Side-chain replacements in a minibinder against a DUF3052 protein

The target was a bacterial DUF3052 domain-containing protein.

Target sequence: MPKPAGYSGKPLWQKLGLKPGMSCLPLNSPGPYQALVDGAQDIDFVEKGPADLVHLFCPLRADLEAGIGPALAHVSPGGMLWVSWPKKSSALFRDLTEDMLREIILPTGWVDVKVCAVDSDWSGLKFLRRKTR

Starting binder sequence: DDDDEDEEERRERRKERDVHQFRKNLEYYREELFDDDDGAIEDELEELYREFERELYRYDLEDEEELEYLLEEYGDLMDDIVDRYRD

Predicted complex (target, then binder):
């Protein structure tokens, strides 16, 4: 049987790019966000921006359309945005696809640079702000 | 029959798209992080890209979740490279 693709063995906090001293703002997390990033050290979990890492969870396309503007406003200069949506294999899946994330977010001047499984139900896509825009 | 051929062609187009997307991500990191004269990081990123391409075509990945795991692995490797040059 071929080797399963895509599993790095790193804990989620490393895959997300959380590093000591960062502030982190989870938005609409489906459960306790700190459990997802268990093992992260010296992270300031905040309830409003600015934050070095903002993680927006969107069950539906409408959630992304409504949430993306406020989420981006929370990101510190030089910070990152993760957007999570349900996997097509999940019972949580409705209408939001990876291509729709790009459709909605790329016009804001933020570009996707990395994909990662968050858990069995959620995928995540990392966005960074383009320098020249 | 005809469906089999159509599915093979769709699978190949998806692989080509995914290779293209990974290349774009690599070039974004190069432009974002280095405006510069550091040829060693460029060499490491190019080797990573070629390795990703070989692995993608080596396996008959049939669903998006398996592809996501491959992309995650190589995204993590890219982060490792970038962190070494930024530290």
């Amino acid at each position: 049987m071929p080797k399963p693709a895509g599993y790095s063995g790193k804990p989620l906090w490393q895959k997300l790019g959380l590093k000591p001293g960062m502030s982190c703002l989870p938005l609409n997390s489906p459960g306790p966000y700190q459990a997802l990033v268990d093992g992260a050290q010296d992270i300031d979990f905040v309830e409003k921006g600015p934050a070095d890492l903002v993680h927006l969870f969107c069950p539906l396309r409408a959630d992304l359309e409504a949430g993306i503007g406020p989420a981006l406003a929370h990101v510190s200069p030089g910070g990152m945005l993760w957007v999570s949506w349900p996997k097509k294999s999940s019972a949580l899946f409705r209408d939001l696809t990876e291509d729709m994330l790009r459709e909605i977010i790329l016009p804001t001047g933020w570009v996707d640079v990395k994909v990662c499984a968050v858990d069995s139900d959620w995928s995540g896509l990392k966005f960074l702000r383009r320098k020249t825009r | 029959d005809d469906d089999d051929e159509d599915e093979e062609e769709r699978r190949e187009r998806r692989k080509e798209r995914d290779v293209h997307q990974f290349r774009k991500n690599l070039e974004y990191y190069r432009e974002e992080l280095f405006d510069d004269d550091d040829g060693a990081i460029e060499d490491e990123l190019e080797e990573l890209y070629r390795e990703f391409e070989r692995e993608l075509y080596r396996y008959d990945l049939e669903d998006e979740e398996e592809l996501e795991y491959l992309l995650e692995e190589y995204g993590d490797l890219m982060d490792d490279i970038v962190d070494r040059y930024r530290d």

All structures and binding outcomes described here were computed, not measured.

The first design carried E32Y/E72W, and its predicted affinity fell sharply. In the starting binder, E32 of helix 1 had touched target K131, while E72 of helix 3 had formed a salt bridge with target K15, packed against C116 and hydrogen-bonded to the A117 backbone. Neither aromatic replacement could form a salt bridge, and no reliable binding pose emerged.

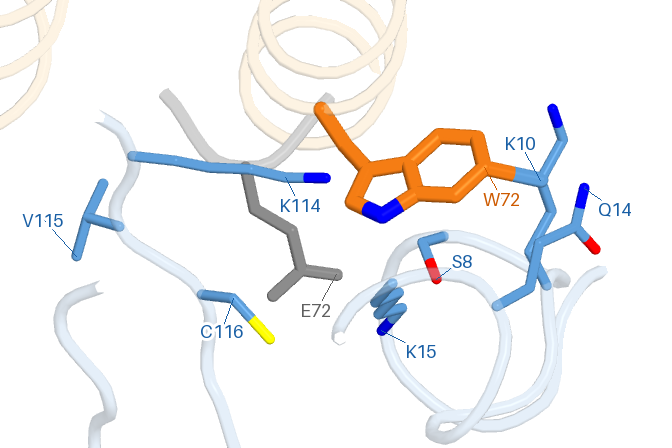
Binder E72W near target K15, V115 and C116, with the old side chain gray, the new one orange and target residues blue. These views use one predicted model apiece and draw its polar contacts as dashes; only those that persist from model to model count as bonds in the text.

L70F/E72K was predicted to be strongly deleterious. Binder L70 had made no lasting contact, whereas lysine at 72 put a positive charge where glutamate had paired with target K15. Repulsion was a plausible cause, though the complex was too uncertain to show it.

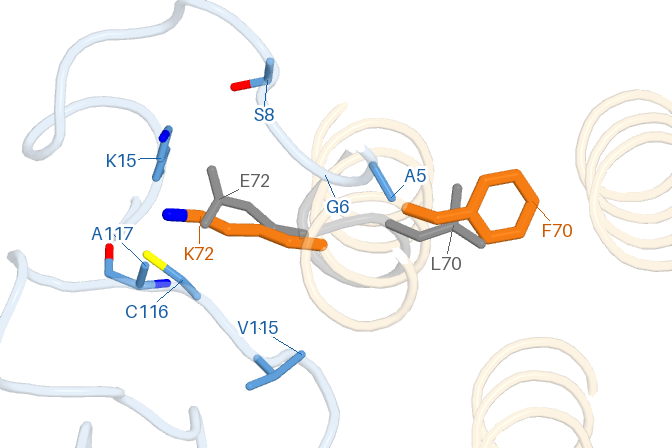
Binder E72K/L70F laid onto the earlier pose, near target K15, C116 and A117.

With E68R/Y69H in helix 3, the modelled interaction got weaker. Binder E68 had paired with target K87, hydrogen-bonded to S123 and lain against V115 and A117. Arginine paired with target E98 instead, and binder H69 rested on target Y7, which the tyrosine had only grazed. These gains apparently did not offset the losses, which included the links from binder E64 and E65 to target K88 and S89.

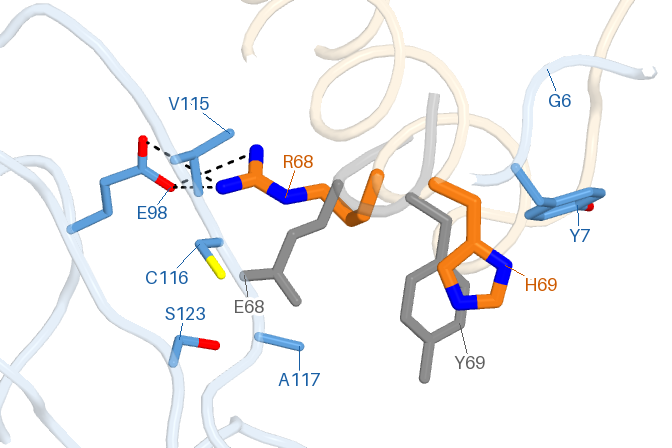
Binder E68R/Y69H near target Y7, E98, V115 and S123.

The E32K/E64Q design was expected to be a much weaker binder. It placed a lysine beside target K131 and removed the charge with which binder E64 had paired with target K88. Either replacement could have hurt against these basic loops, but no dependable pose was found.

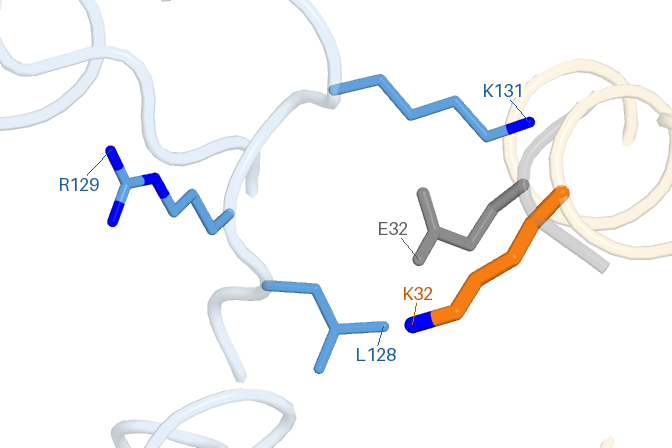
Binder E32K near target L128, R129 and K131.

Predicted affinity also fell steeply with E72L/D79Q, which left the binder's placement uncertain. Both original helix 3 residues had formed salt bridges, E72 with target K15 and D79 with target K114, and neutral side chains could replace neither.

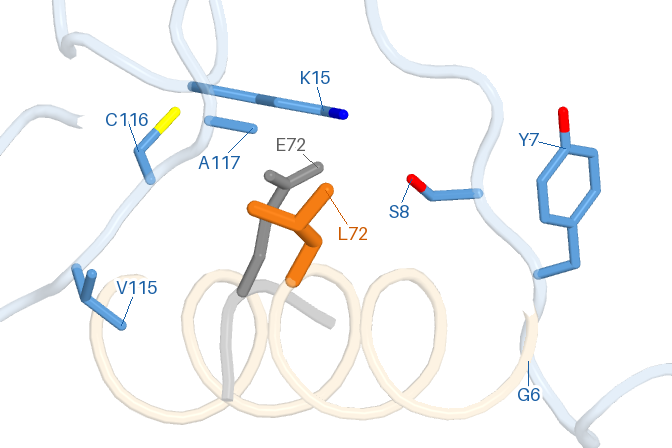
Binder E72L near target K15, C116 and A117.

Y28H/L71R raised predicted affinity greatly. In helix 1, Y28 had lain across target V111, V113 and L128 and hydrogen-bonded to the R129 backbone. The smaller histidine kept V111 and bonded to the backbone of target D112, a residue with which binder N25 also gained hydrogen bonds. In helix 3, R71 preserved the leucine's packing on target V115 and added a salt bridge to E98, despite the nearby positive charge of R102. Arginine probably suited this site because it carries a charged tip on a long, nonpolar stem, although the two replacements were not tested separately. This design became the parent sequence.

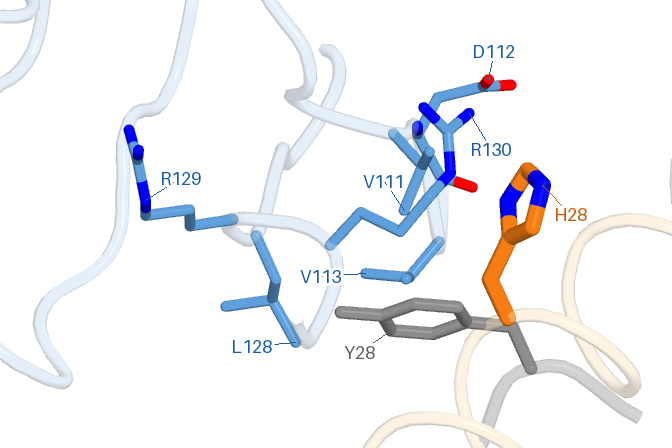
Binder Y28H near target V111, D112, V113 and L128.

R17I/E32L/E65L was predicted to be deleterious relative to the new parent sequence. Binder R17 had sat near the like charge of target R102, and isoleucine made no persistent contact. L32 touched target L128 and R130 but lost the backbone hydrogen bond to K131, while L65 exchanged a hydrogen bond to target S89 for packing on K87. Nonpolar contact seemed a poor substitute for these polar links.

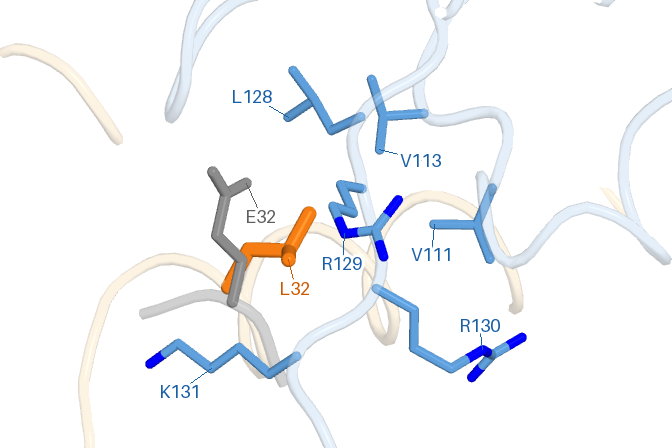
Binder E32L near target L128, R130 and K131.

The modelled interaction got much weaker with Q21R/F34Y/R71K. Binder Q21, in helix 1, had hydrogen-bonded to target R102 and D112. Arginine gained a salt bridge to D112 but brought its charge close to R102, and binder N25 and H28 lost hydrogen bonds to D112. Y34, in a binder loop, leaned on target K131. K71 still touched target V115 but no longer paired with E98, suggesting that positive charge alone was not enough there.

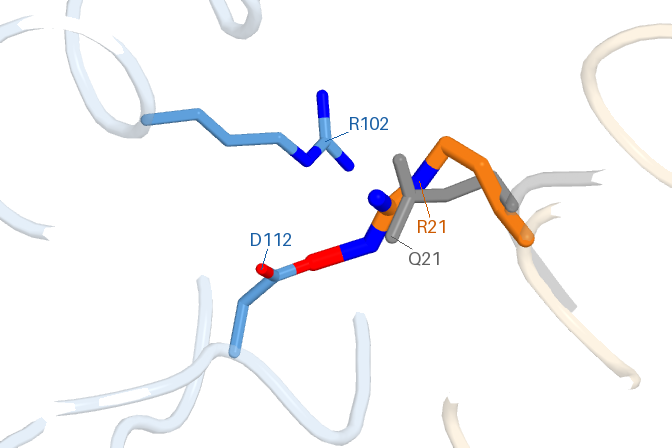
Binder Q21R near target R102 and D112.

Y29L/D76E was predicted to be neutral, and the parent sequence was kept. Binder L29 retained the tyrosine's contact with target V113 but not L128. The longer E76 gave up a hydrogen bond to target S8, kept the salt bridge to K114 and added one to K10, while binder D83 lost its pairing with target K19. Gains and losses appeared to cancel.

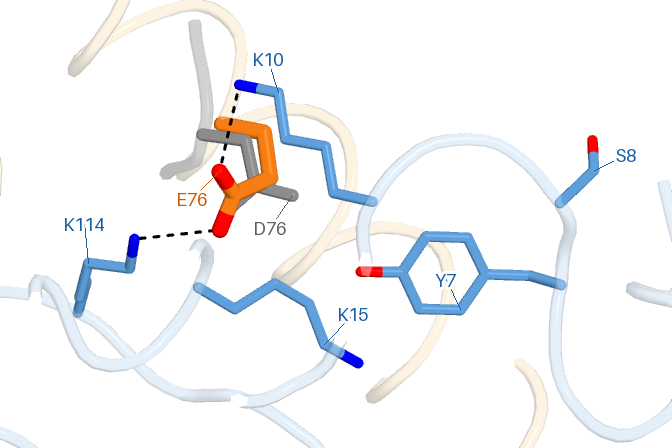
Binder D76E near target S8, K10, K15 and K114.

F34L/E68Q lowered predicted affinity sharply. Binder position 34 only brushed target K131 with either side chain. Q68 still lay against target V115 but lacked the glutamate's salt bridge to K87 and hydrogen bond to S123. Losing these with little in return was the likelier explanation.

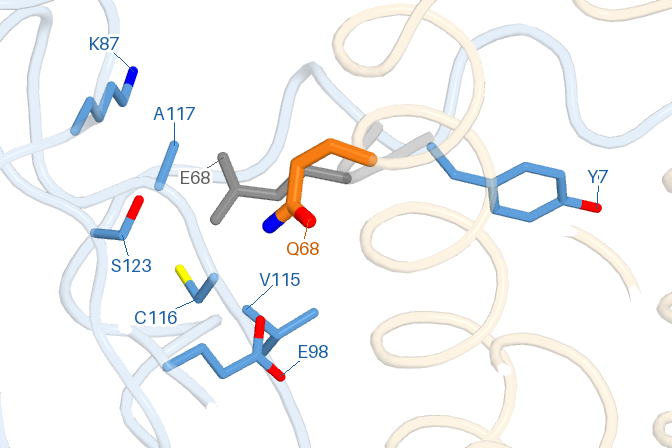
Binder E68Q near target K87, V115 and S123.

The Y69I/M78Y design was expected to be a weaker binder. In the parent sequence, Y69 had rested on target Y7 and M78 had grazed target V113 and K114. Neither new side chain held a contact, and binder R86 came near the like charge of target K19. The flat ring at 69 may have reached a surface that isoleucine could not.

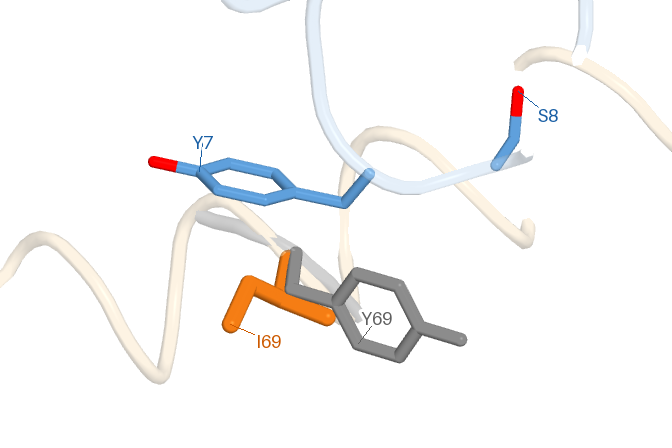
Binder Y69I near target Y7 and S8.

R71L/E72Q was predicted to be highly deleterious, and no convincing complex was obtained. It removed the charges that had paired with target E98 and K15. Since leucine at 71 had been compatible with a pose in the starting binder, suspicion fell on E72Q, which kept the glutamate's shape without its charge.

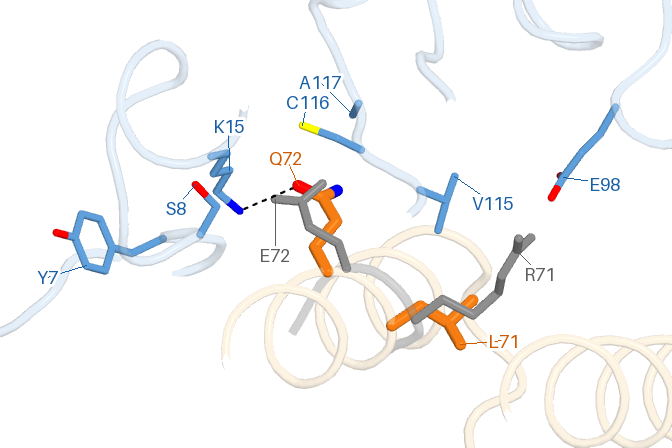
Binder E72Q/R71L near target K15, E98, V115 and C116.

With E31D/F34W/D79S, predicted affinity fell a long way. Binder E31 and F34 had been marginal contacts near target K131, whereas D79 had packed and paired with target K114. Serine was short and uncharged, but without a trustworthy pose its effect could not be separated from that of the bulky tryptophan or the shortened acid.

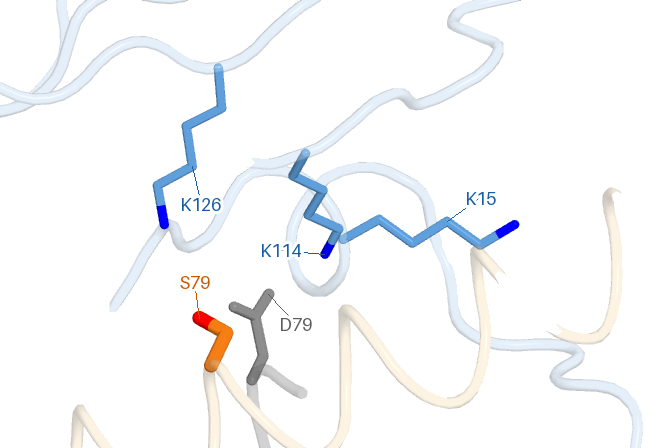
Binder D79S near target K15, K114 and K126.

N25K/Y69V/E72Y made the modelled interaction far weaker and left the pose unresolved. It replaced the binder asparagine that had hydrogen-bonded to target D112, the ring that had lain on Y7 and the acid that had paired with K15. Both contacting helices were altered, so no single cause could be assigned.

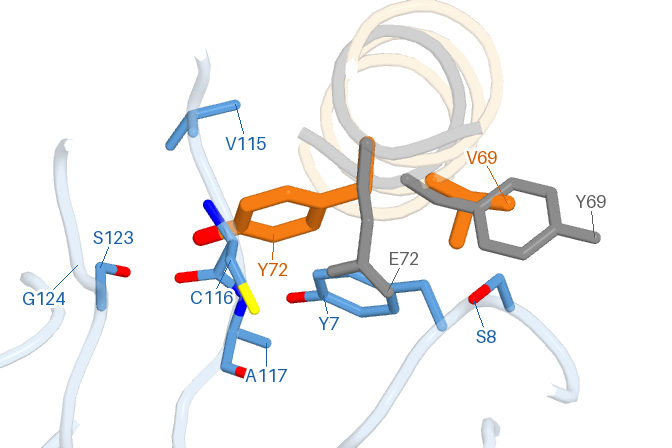
Binder E72Y/Y69V laid onto the earlier pose, near target Y7, C116 and A117.

A large fall in predicted affinity accompanied Q21N/E72F/D76A, again without a credible pose. The replacements shortened the amide that had reached target R102 and D112 and removed the acids facing target K15 and K114. Helix 3 probably needed its negative charge against these lysines.

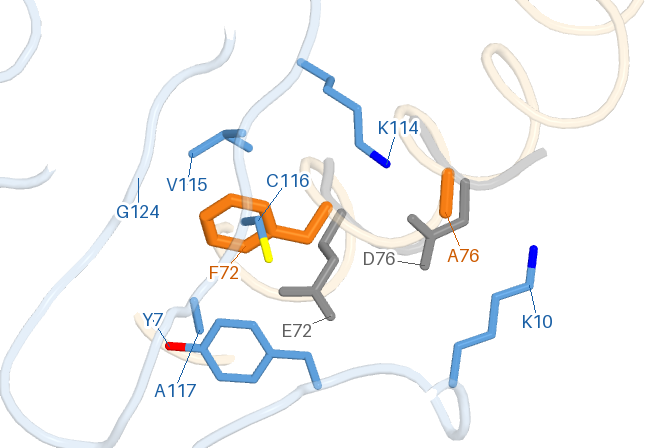
Binder E72F/D76A laid onto the earlier pose, near target K10, K114 and C116.

F34Y/E68N was predicted to be deleterious. Neither new residue stayed in touch with the target, so the contacts of binder E68 with target K87, V115 and S123 disappeared, as did the hydrogen bond from binder E65 to target S89. Asparagine was presumably too short to span the gap.

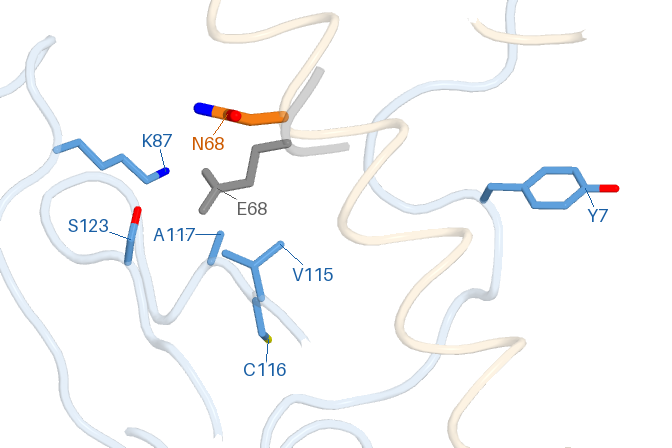
Binder E68N near target K87, V115 and S123.

Predicted affinity rose with D3T/N25H/E68F. Binder position 3 stayed away from the target. Like the asparagine, H25 hydrogen-bonded to target D112, but it also bonded to the V113 backbone and spread its packing from V113 onto D112 and K114. F68 gave up the salt bridge to target K87 and the hydrogen bond to S123, and lay across V115, C116, A117 and S123. A broad ring on this largely nonpolar patch may have repaid those losses as glutamine and asparagine had not, though H25 could equally have supplied the gain. This design became the parent sequence.

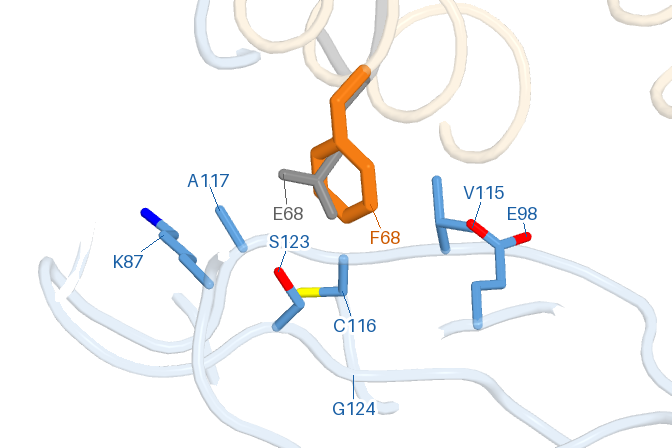
Binder E68F near target V115, C116, A117 and S123.

The D4E/Q21M/Y69A design was expected to be a weaker binder than this parent sequence. Binder position 4 made no contact, and alanine lost the packing of Y69 on target A5, G6 and A117. M21 exchanged the glutamine's hydrogen bond to target D112 for packing along D112 to V115, and the binder shifted. Binder K24 gained a salt bridge to target D112, but H25 lost its hold on that residue and H28 left target V111.

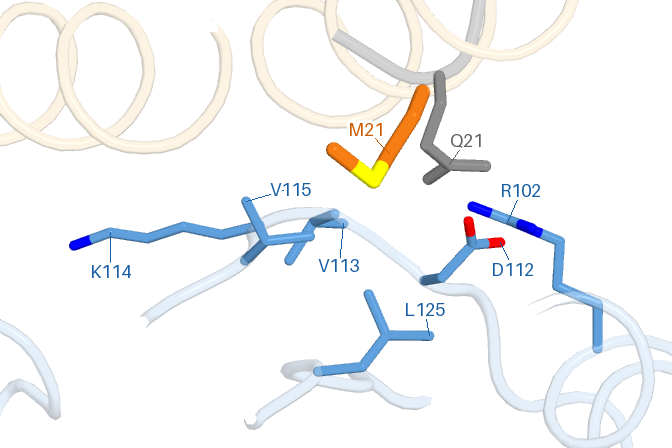
Binder Q21M near target R102, D112 and V115, with the old binder laid onto the new pose.

Q21M/L48A also weakened the modelled interaction. Binder position 48, in helix 2, had no regular target contact before or after. M21 again lay along target D112 to V115, the pose moved, and binder H25 and H28 lost the same contacts. Because this recurred with Y69 intact, methionine was the probable cause, its extra packing apparently coming at the expense of the histidines.

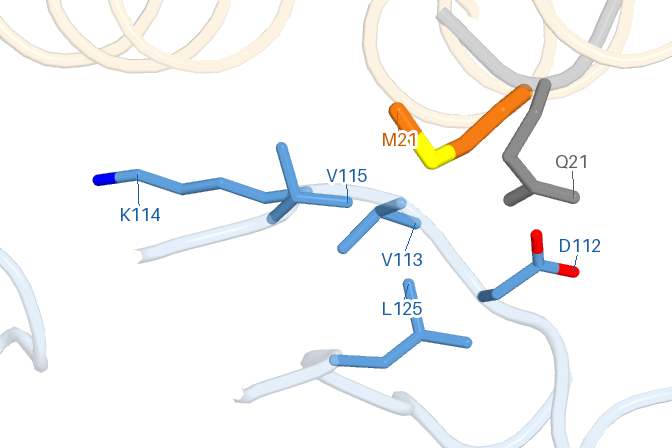
Binder Q21M near target D112, V113, K114 and V115, with the old binder laid onto the new pose.

The best design overall carried D3T/N25H/Y28H/E68F/L71R. Its interface was modelled with confidence, and its predicted affinity was far above that of the starting binder.

Final binder sequence: DDTDEDEEERRERRKERDVHQFRKHLEHYREELFDDDDGAIEDELEELYREFERELYRYDLEDEEELFYLREEYGDLMDDIVDRYRD

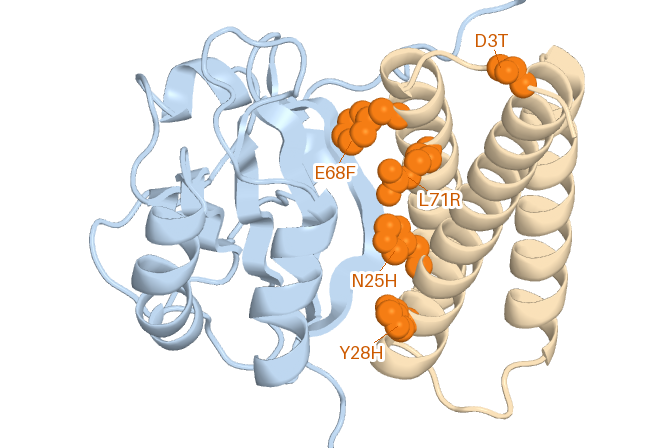
The final complex, with the target pale blue, the binder pale orange and side chains that differ from the start as orange spheres.

The predictions favored a binder that covered the target strand from V111 to A117 and offered acids to the surrounding lysines. In binder helix 3, that meant glutamate at 72 for target K15, either acid at 76 and aspartate at 79 for K114, and E64, D80 and D83 for K88, K10 and K19. The same helix did best with phenylalanine at 68 over target V115 to A117, tyrosine at 69 against the target's N-terminal segment, and arginine at 71 reaching E98. In binder helix 1, the predictions favored Q21, H25 and H28, which combined packing with hydrogen bonds around target D112, and retained E32 beside target K131.

The clearest thing to avoid was replacing binder E72, since every design that did so lost a reliable pose, as did both that neutralized D79. The predictions also disfavored arginine or a neutral amide at 68, lysine at 71, nonaromatic residues at 69, and methionine or arginine at 21. Because replacements were always made in combination, each of these preferences remained an inference.